Biochemist: A phenylalanine, set in a strand just ahead of two methionines, marks this site on the single-stranded DNA-binding protein of a Saprospiraceae bacterium.

The target sequence is: MKNLVNRVQLIGHLGKDAEAIDVGNGKRLAKVTLATNNTYYGKDGNKIENTDWHNLVAWGKTAELMTSLGTKGSKMAVSGKISTRHYEDKEGVKKYITEIIVDEFMMVGEKIQKPF

The starting nanobody is: QVQLQESGGGLVQAGGSLRLSCAASGSISPNRIMGWYRQAPGKEREFVAGITYSGLPLYADSVKGRFTISRDNAKNTVYLQMNSLKPEDTAVYYCAVTNLRVSSDDYTILPGEAYWGQGTQVTVSS

Folding the sequences together gives this model.
Amino acid sequence: MKNLVNRVQLIGHLGKDAEAIDVGNGKRLAKVTLATNNTYYGKDGNKIENTDWHNLVAWGKTAELMTSLGTKGSKMAVSGKISTRHYEDKEGVKKYITEIIVDEFMMVGEKIQKPF
Amino acid sequence: QVQLQESGGGLVQAGGSLRLSCAASGSISPNRIMGWYRQAPGKEREFVAGITYSGLPLYADSVKGRFTISRDNAKNTVYLQMNSLKPEDTAVYYCAVTNLRVSSDDYTILPGEAYWGQGTQVTVSS
Repeated sequence: MKNLVNRVQLIGHLGKDAEAIDVGNGKRLAKVTLATNNTYYGKDGNKIENTDWHNLVAWGKTAELMTSLGTKGSKMAVSGKISTRHYEDKEGVKKYITEIIVDEFMMVGEKIQKPF
Repeated sequence: QVQLQESGGGLVQAGGSLRLSCAASGSISPNRIMGWYRQAPGKEREFVAGITYSGLPLYADSVKGRFTISRDNAKNTVYLQMNSLKPEDTAVYYCAVTNLRVSSDDYTILPGEAYWGQGTQVTVSS
């Protein structure tokens, strides 16, 4: 039950082709953004759409397959954990980035749609 | 609708080689895996090898280093080169178009998303 400590499950569409990065020693990293859409209705019954963007990171074999299968607009289901890290920009200002470290994914459906 | 036609099976001596082919008719989504599964008598069907549309190969541990999968997207055809065959490789080999659940340790066929060929027998004698 380790997954209950830090677990994320999302279904959404890729914002770009998954980017493969070779970090040396045979290790591979993949990065991509995932859009999740939420639709709800306001007080007047108007449809309101909200899109959240998530930074996905995968390692190893998962990264290789994500890069091979994941193209812009593809629908993907992911499971993983949230990781927040910081870095300093060129002006020395601390910045935070939240990423989802992907443990498992699958492609969903047939039609590729652009997120948004 | 996809139809799959396997060829290349047969009888071979241990240590020998065979090359399987699978031609697909119909349209295959680029996010699907073409590959091979096998079933020996009295055993469950198991994954052997698969290949993505972009050409990334996947292998079961039992065949790594001995089998090579490849594909020709223009012909909608996948090939399995089987070298250093062992009697334990004896099985009916099925071509398949599947989706996969991808994780660090396993590959799972999703129910209702597989197209299967009729199978071709591979027999490896001692």

How do they meet?

Structural biologist: Every structure and binding outcome here is a computed prediction, not a measurement. Numbering is sequential along each chain, without an antibody scheme. The binder's CDR2 loop rests on the target helix around Leu65 and Ser68. CDR3 runs along the target strand carrying that phenylalanine, Phe105, and CDR1 reaches Met107 on the same strand.

Biochemist: The first trial is R32S, in CDR1, where Arg32 only grazes target Gly109 and Glu110. Is it affinity-enhancing, affinity-reducing or neutral?

Structural biologist: Affinity-reducing, by prediction. Ser32 brushes target Leu69, and binder Asn31 gains a hydrogen bond to that residue's backbone. Losing a positive charge near the glutamate may outweigh the gain.

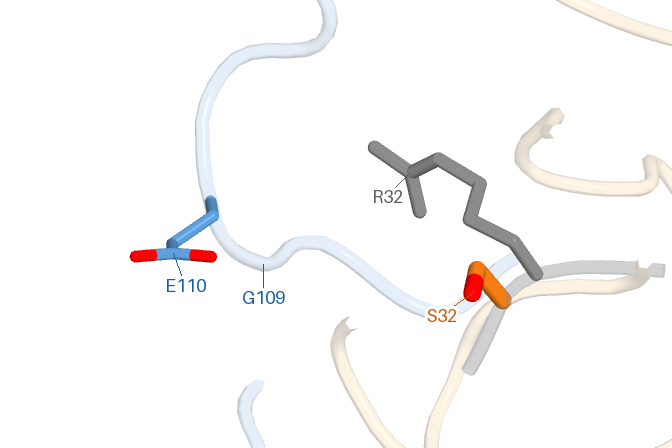
R32S beside target Gly109 and Glu110, with the old side chain gray, the new one orange and target residues blue. In every panel, a dashed line is a polar contact in that particular model; only those that persist from model to model count as bonds in the text.

Biochemist: In CDR2, Ser54 hydrogen-bonds to target Ser68, and Leu56 lies against target Glu64, Leu65 and Ser68. CDR3's Ser104 skims target Thr62 and Asp103. What is the word for S54A/L56P/S104L?

Structural biologist: Decline, and a large predicted one. No reliable binding arrangement emerges. Alanine cannot make the hydroxyl's bond and proline may distort CDR2, but the substitutions cannot be judged separately.

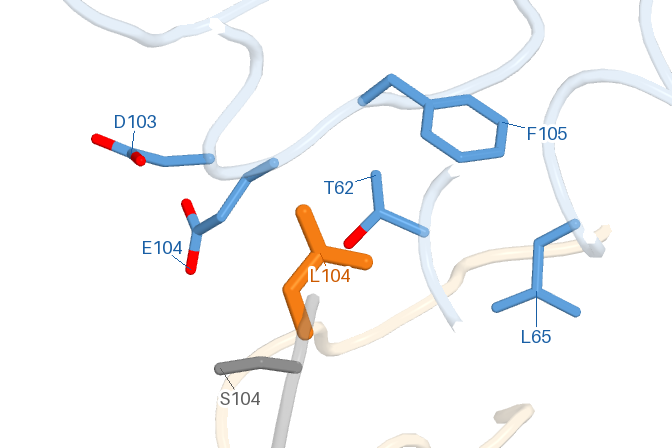
S104L with target Thr62, Leu65 and Asp103 through Phe105.

Biochemist: Binder Thr52 hydrogen-bonds to target Ser68 and touches Leu69, binder Ser103 rests on target Glu104, and binder Arg32 is peripheral. How does R32K/T52S/S103V affect affinity?

Structural biologist: Predicted affinity decreases. The binder's placement is too uncertain to read contacts. Threonine's methyl group may be missed against the helix, though either other substitution could be responsible.

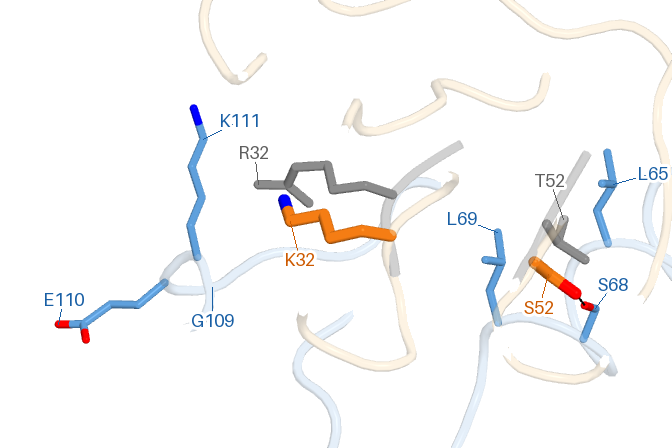
T52S and R32K with target Ser68, Leu69, Gly109 and Glu110.

Biochemist: In CDR1, Ser29 just reaches target Glu110 and Asn31 leans on target Met107, while CDR3's Ser103 meets target Glu104. Is S29P/N31Y/S103R a better, worse or equivalent binder?

Structural biologist: A better binder, as modelled, and it becomes the parent sequence for the next trial. Pro29 has no lasting contact, Tyr31 covers target Met107 and Gly109, and Arg103 lies against target Glu104. An aromatic ring suits methionine and arginine complements an acid, but neither can take sole credit.

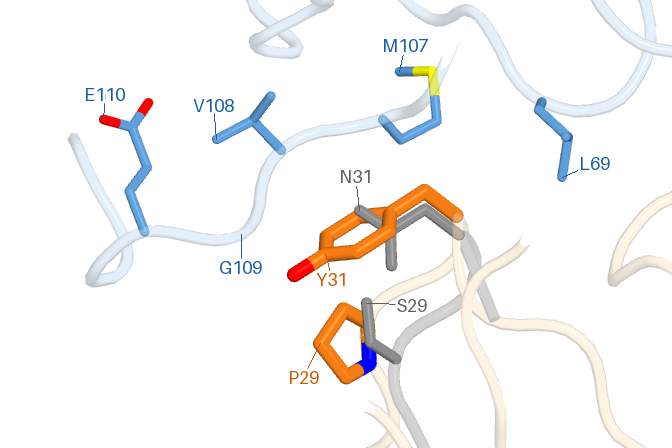
N31Y and S29P with target Met107, Gly109 and Glu110.

Biochemist: Binder Leu58 touches target Leu65, and binder Asn99 hydrogen-bonds to the backbone of target Met107. CDR3's Val102 nestles among target Thr62, Leu65 and Phe105, pairing backbones with the last. Which way does affinity move with L58E/N99V/V102A?

Structural biologist: Steeply downward in the prediction, with no dependable pose. Plausibly, a charge beside leucine and a smaller side chain at 102 weaken the hydrophobic contact, while valine cannot replace asparagine's hydrogen bond.

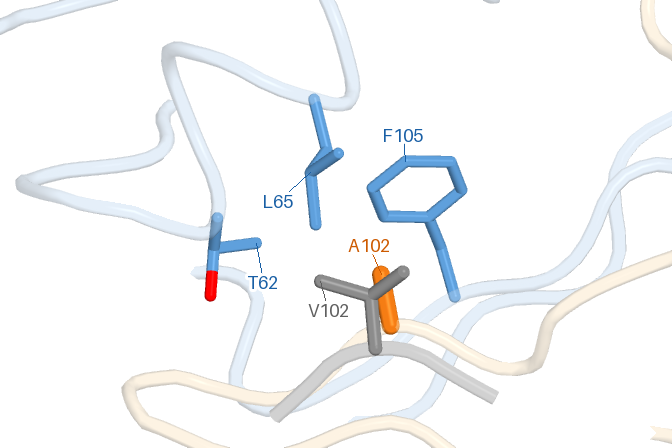
V102A with target Thr62, Leu65 and Phe105.

Biochemist: Binder Arg101 forms a salt bridge with target Glu104, while binder Ser54 and Asn99 bond to target Ser68 and Met107, respectively. Does S54T/N99S/R101D impair binding?

Structural biologist: Yes, predicted binding is severely impaired, and the complex is left unresolved. Aspartate would face the glutamate with a like charge, so repulsion is one possible contributor.

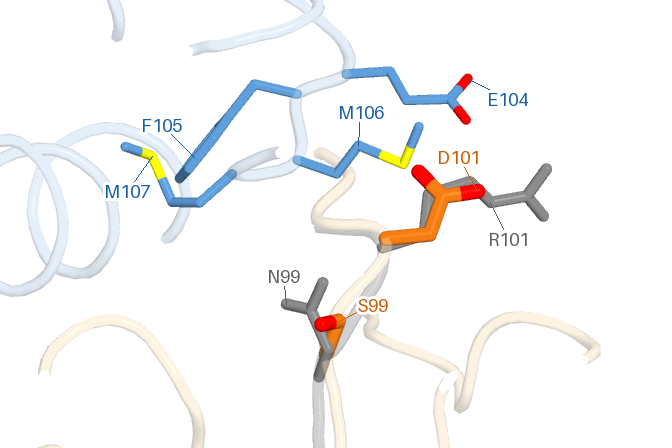
R101D and N99S with target Glu104 through Met107.

Biochemist: Binder Tyr31 covers target Met107 and Gly109, and binder Ser54 and Leu56 hold the helix around target Ser68. How would you categorise Y31F/S54H/L56R?

Structural biologist: Strongly affinity-reducing, as computed, with no trustworthy contacts to inspect. Phenylalanine keeps the ring, so I suspect the bulkier CDR2 residues crowd the helix, though this trial cannot establish that.

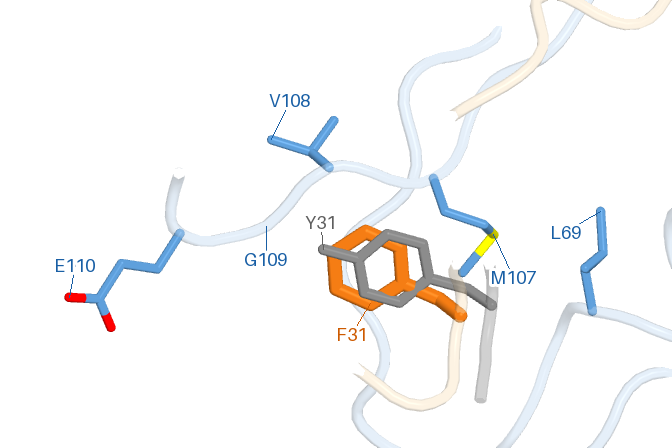
Y31F with target Leu69, Met107 and Gly109.

Biochemist: In CDR3, Val102 sits between the target's helix and strand, Ser104 skims target Lys61, Thr62 and Asp103, and Tyr107 rests on target Leu65. Can you sum up V102I/S104G/Y107G?

Structural biologist: A sharp predicted decline. The binder finds no convincing position. Two glycines may loosen the loop, one also removes an aromatic contact, and isoleucine may fit less well than valine.

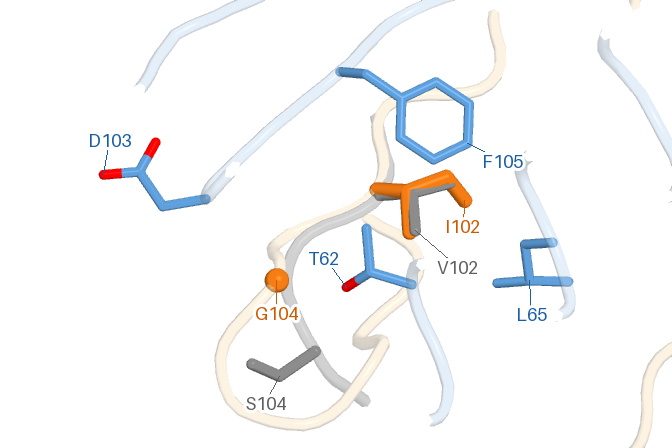
V102I and S104G with target Thr62, Leu65, Asp103 and Phe105.

Biochemist: Binder Asp105 lies against target Lys61, binder Leu58 against target Leu65, and binder Tyr31 against target Met107 and Gly109. What does Y31N/L58I/D105I do to affinity?

Structural biologist: Modelled affinity decreases greatly, and the pose shifts. Asn31 keeps only target Met107, Ile58 still meets target Leu65, and Ile105 merely brushes target Asp103. Both the lost ring and the lost acid beside lysine could matter.

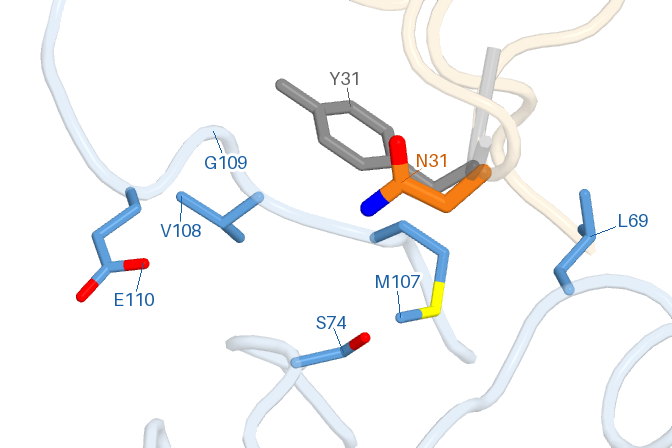
Y31N with target Leu69, Met107 and Gly109.

Biochemist: N99S alone replaces the binder asparagine that bonds to the backbone of target Met107. Better, worse or equivalent?

Structural biologist: A worse binder is predicted. Ser99 makes no stable contact, and binder Leu110 loses its hold on target Met106. Serine may be too short to support this part of CDR3 against the strand.

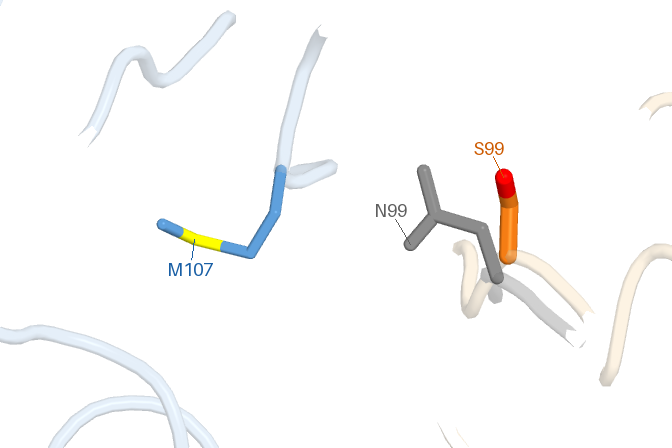
N99S with target Met107.

Biochemist: Binder Thr52 hydrogen-bonds to target Ser68 and fits against it and Leu69. Where does T52F send affinity?

Structural biologist: Far downward, according to the prediction, and no pose is credible. The ring has no hydroxyl and is probably too large for the space against the helix.

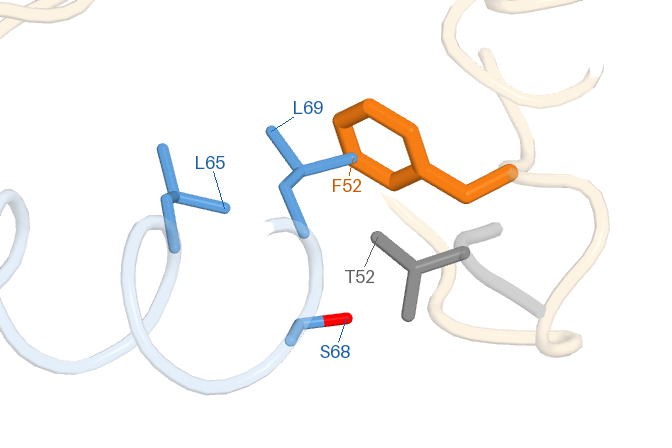
T52F with target Leu65, Ser68 and Leu69.

Biochemist: CDR2's Pro57 scarcely reaches target Lys61, binder Tyr31 covers target Met107 and Gly109, and binder Val102 pairs with target Phe105. Does Y31W/P57T/V102P impair binding?

Structural biologist: Yes, binding is expected to suffer badly, and the geometry is uncertain. Proline lacks the backbone amide hydrogen used in strand pairing, which makes V102P a suspect, though it is not tested alone.

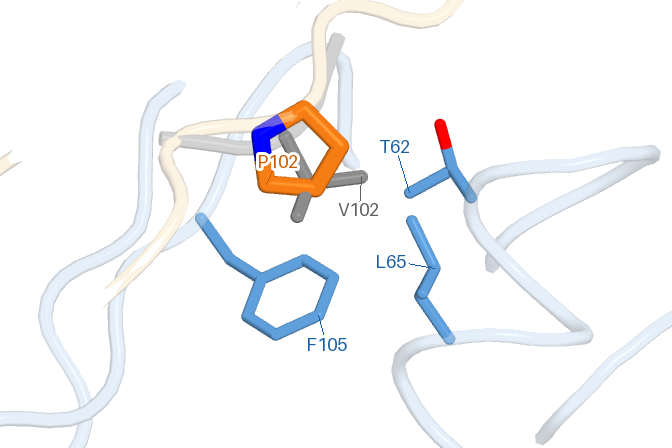
V102P with target Thr62, Leu65 and Phe105.

Biochemist: Binder Ser104 has only glancing contact with target Lys61, Thr62 and Asp103. Which category does S104N fall in?

Structural biologist: Affinity-enhancing in the prediction, so it joins the parent sequence. Asn104 forms a backbone-to-backbone hydrogen bond with target Asp103, and binder Leu100 settles onto target Leu69. Since the bond uses the main chain, asparagine probably helps by favoring a loop shape that extends the strand pairing.

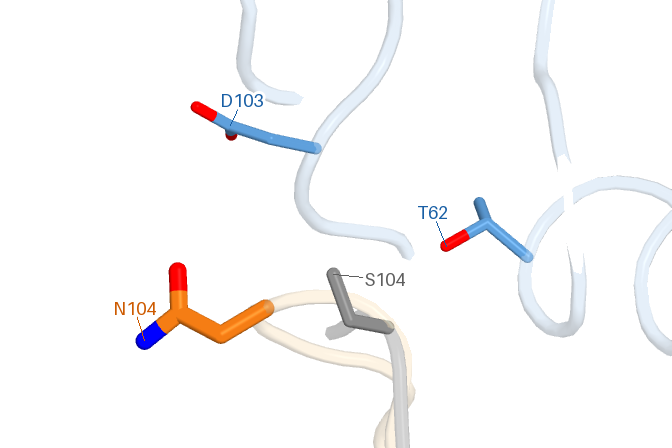
S104N with target Thr62 and Asp103.

Biochemist: Binder Tyr107 now lies across target Lys61 and Leu65. What is the binding consequence of Y107F?

Structural biologist: None, as far as the prediction can tell, and the parent sequence keeps tyrosine. Phe107 makes the same contacts, although binder Leu100 leaves target Leu69. The hydroxyl appears dispensable.

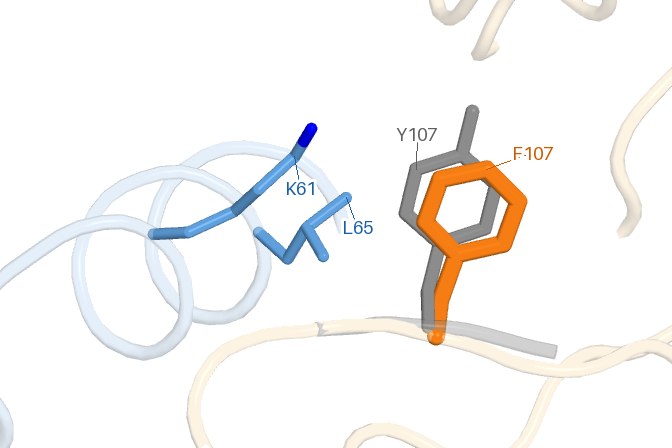
Y107F with target Lys61 and Leu65.

Biochemist: Besides that tyrosine, CDR3 has Asn99 bonded to target Met107 and Leu110 resting on target Met106. How does affinity respond to N99E/Y107R/L110D?

Structural biologist: Computed affinity decreases sharply. None of the new residues holds a steady contact, and binder Asp105 loses its hydrogen bonds to the backbone of target Lys61 and Thr62. Binder Pro29 and Asn104 gain packing against target Ile112 and Asp103, respectively, without compensating. Charged groups probably suit these largely nonpolar surfaces poorly.

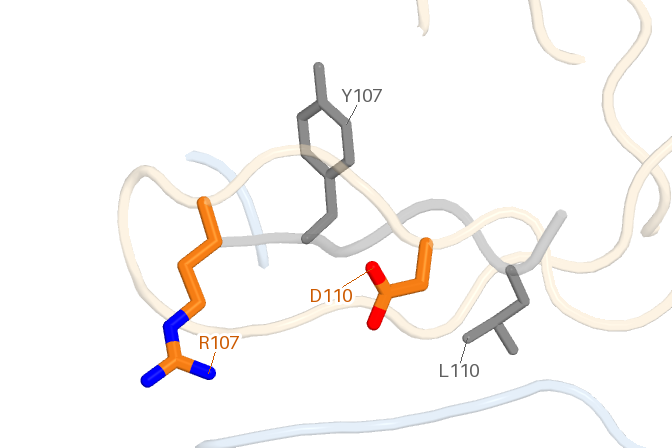
Y107R and L110D, with the old binder laid onto the new pose and no target residue close enough to draw.

Biochemist: Binder Leu100 touches target Leu69, between Asn99 on target Met107 and Val102 on target Thr62, Leu65 and Phe105. Is N99D/L100R/V102T better, worse or equivalent?

Structural biologist: A much worse binder, as modelled, with no secure placement. Putting a charge and a hydroxyl where hydrophobic side chains met the target may be costly.

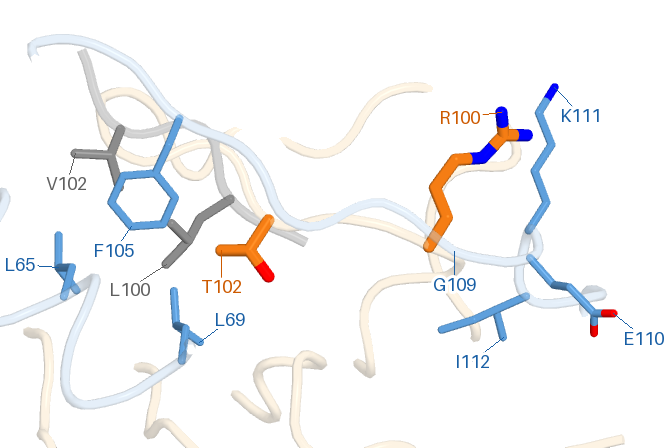
V102T and L100R laid onto the earlier design's pose, with target Leu65, Leu69 and Phe105.

Biochemist: CDR1's Ile33 grazes target Leu69, binder Asn99 bonds to the backbone of target Met107, and CDR3's Pro111 has no consistent contact. Which direction does affinity take with I33V/N99D/P111T?

Structural biologist: Upward, by prediction, and all three enter the parent sequence. Val33 and Thr111 make no steady contact, and Asp99 only brushes target Met106, so the contacts do not explain the gain. The hydrogen bond from position 99 seems dispensable, at least in this combination.

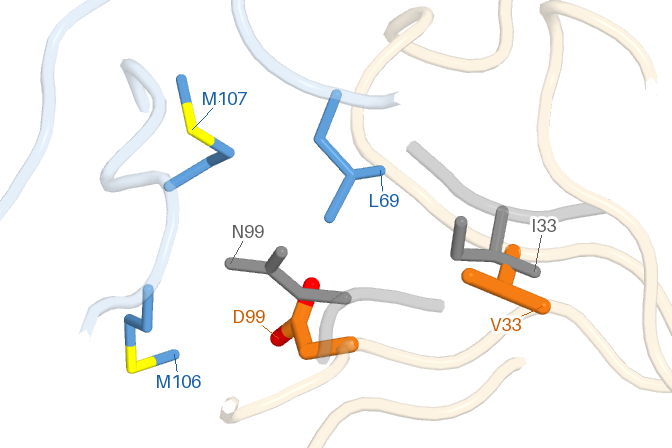
N99D and I33V with target Leu69, Met106 and Met107.

Biochemist: Binder Asp105 bonds to the backbone of target Lys61 and Thr62, binder Arg103 meets target Glu104, and binder Tyr31 covers target Met107 and Gly109. Does Y31H/R103Y/D105G impair binding?

Structural biologist: Yes, predicted binding is heavily impaired. His31 retains only target Met107, Tyr103 still meets target Glu104, and Gly105 has just a backbone hydrogen bond to target Thr62. A smaller ring and the loss of two complementary charges may each contribute.

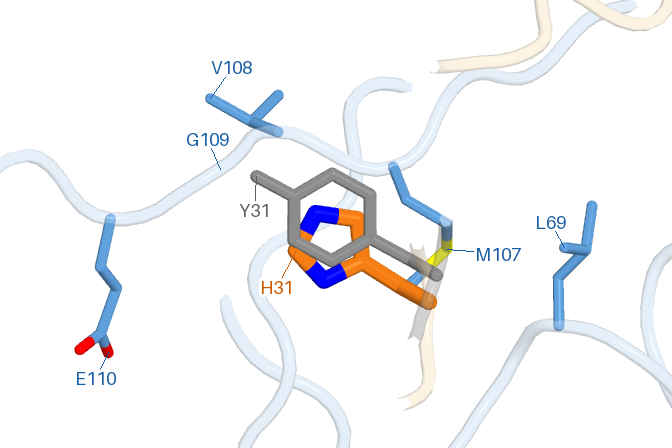
Y31H with target Leu69, Met107 and Gly109.

Biochemist: Which design is best overall?

Structural biologist: The one carrying S29P/N31Y/I33V/N99D/S103R/S104N/P111T. It is predicted to bind far better than the starting nanobody, with moderate confidence in its interface.

Its sequence is: QVQLQESGGGLVQAGGSLRLSCAASGSIPPYRVMGWYRQAPGKEREFVAGITYSGLPLYADSVKGRFTISRDNAKNTVYLQMNSLKPEDTAVYYCAVTDLRVRNDDYTILTGEAYWGQGTQVTVSS

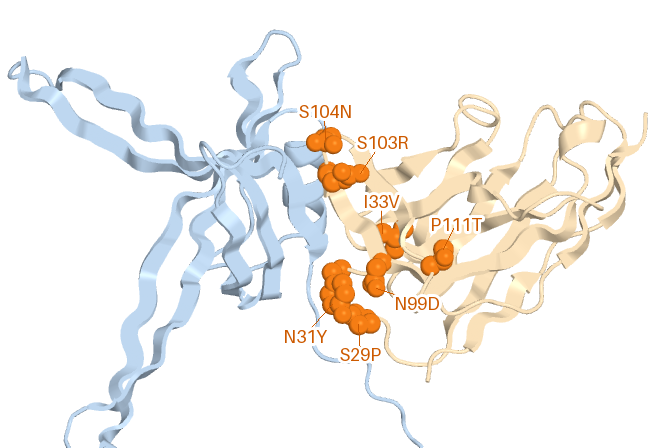
The final complex, with the target pale blue, the binder pale orange and side chains that differ from the start as orange spheres.

Biochemist: So what does this target want from a binder?

Structural biologist: The predictions favor a CDR3 that pairs backbones with the target strand, through Val102 at target Phe105 and Asn104 at target Asp103, with the valine also tucked against target Thr62 and Leu65. Matching charges flank that pairing: binder Arg103 by target Glu104, and binder Asp105 by target Lys61.

Around it, they favor binder Tyr31 over target Met107, tyrosine or phenylalanine at binder position 107 over target Leu65, and binder Leu110 on target Met106. In CDR2, small hydroxyl residues at 52 and 54 bond to target Ser68, with Leu56 lying along the helix.

Single substitutions argue against phenylalanine at binder position 52 and serine at 32 or 99. Combined substitutions warn, less specifically, against proline or glycine in the contacting stretches of CDR2 and CDR3, an acid facing target Glu104, and charges in place of the hydrophobic contacts.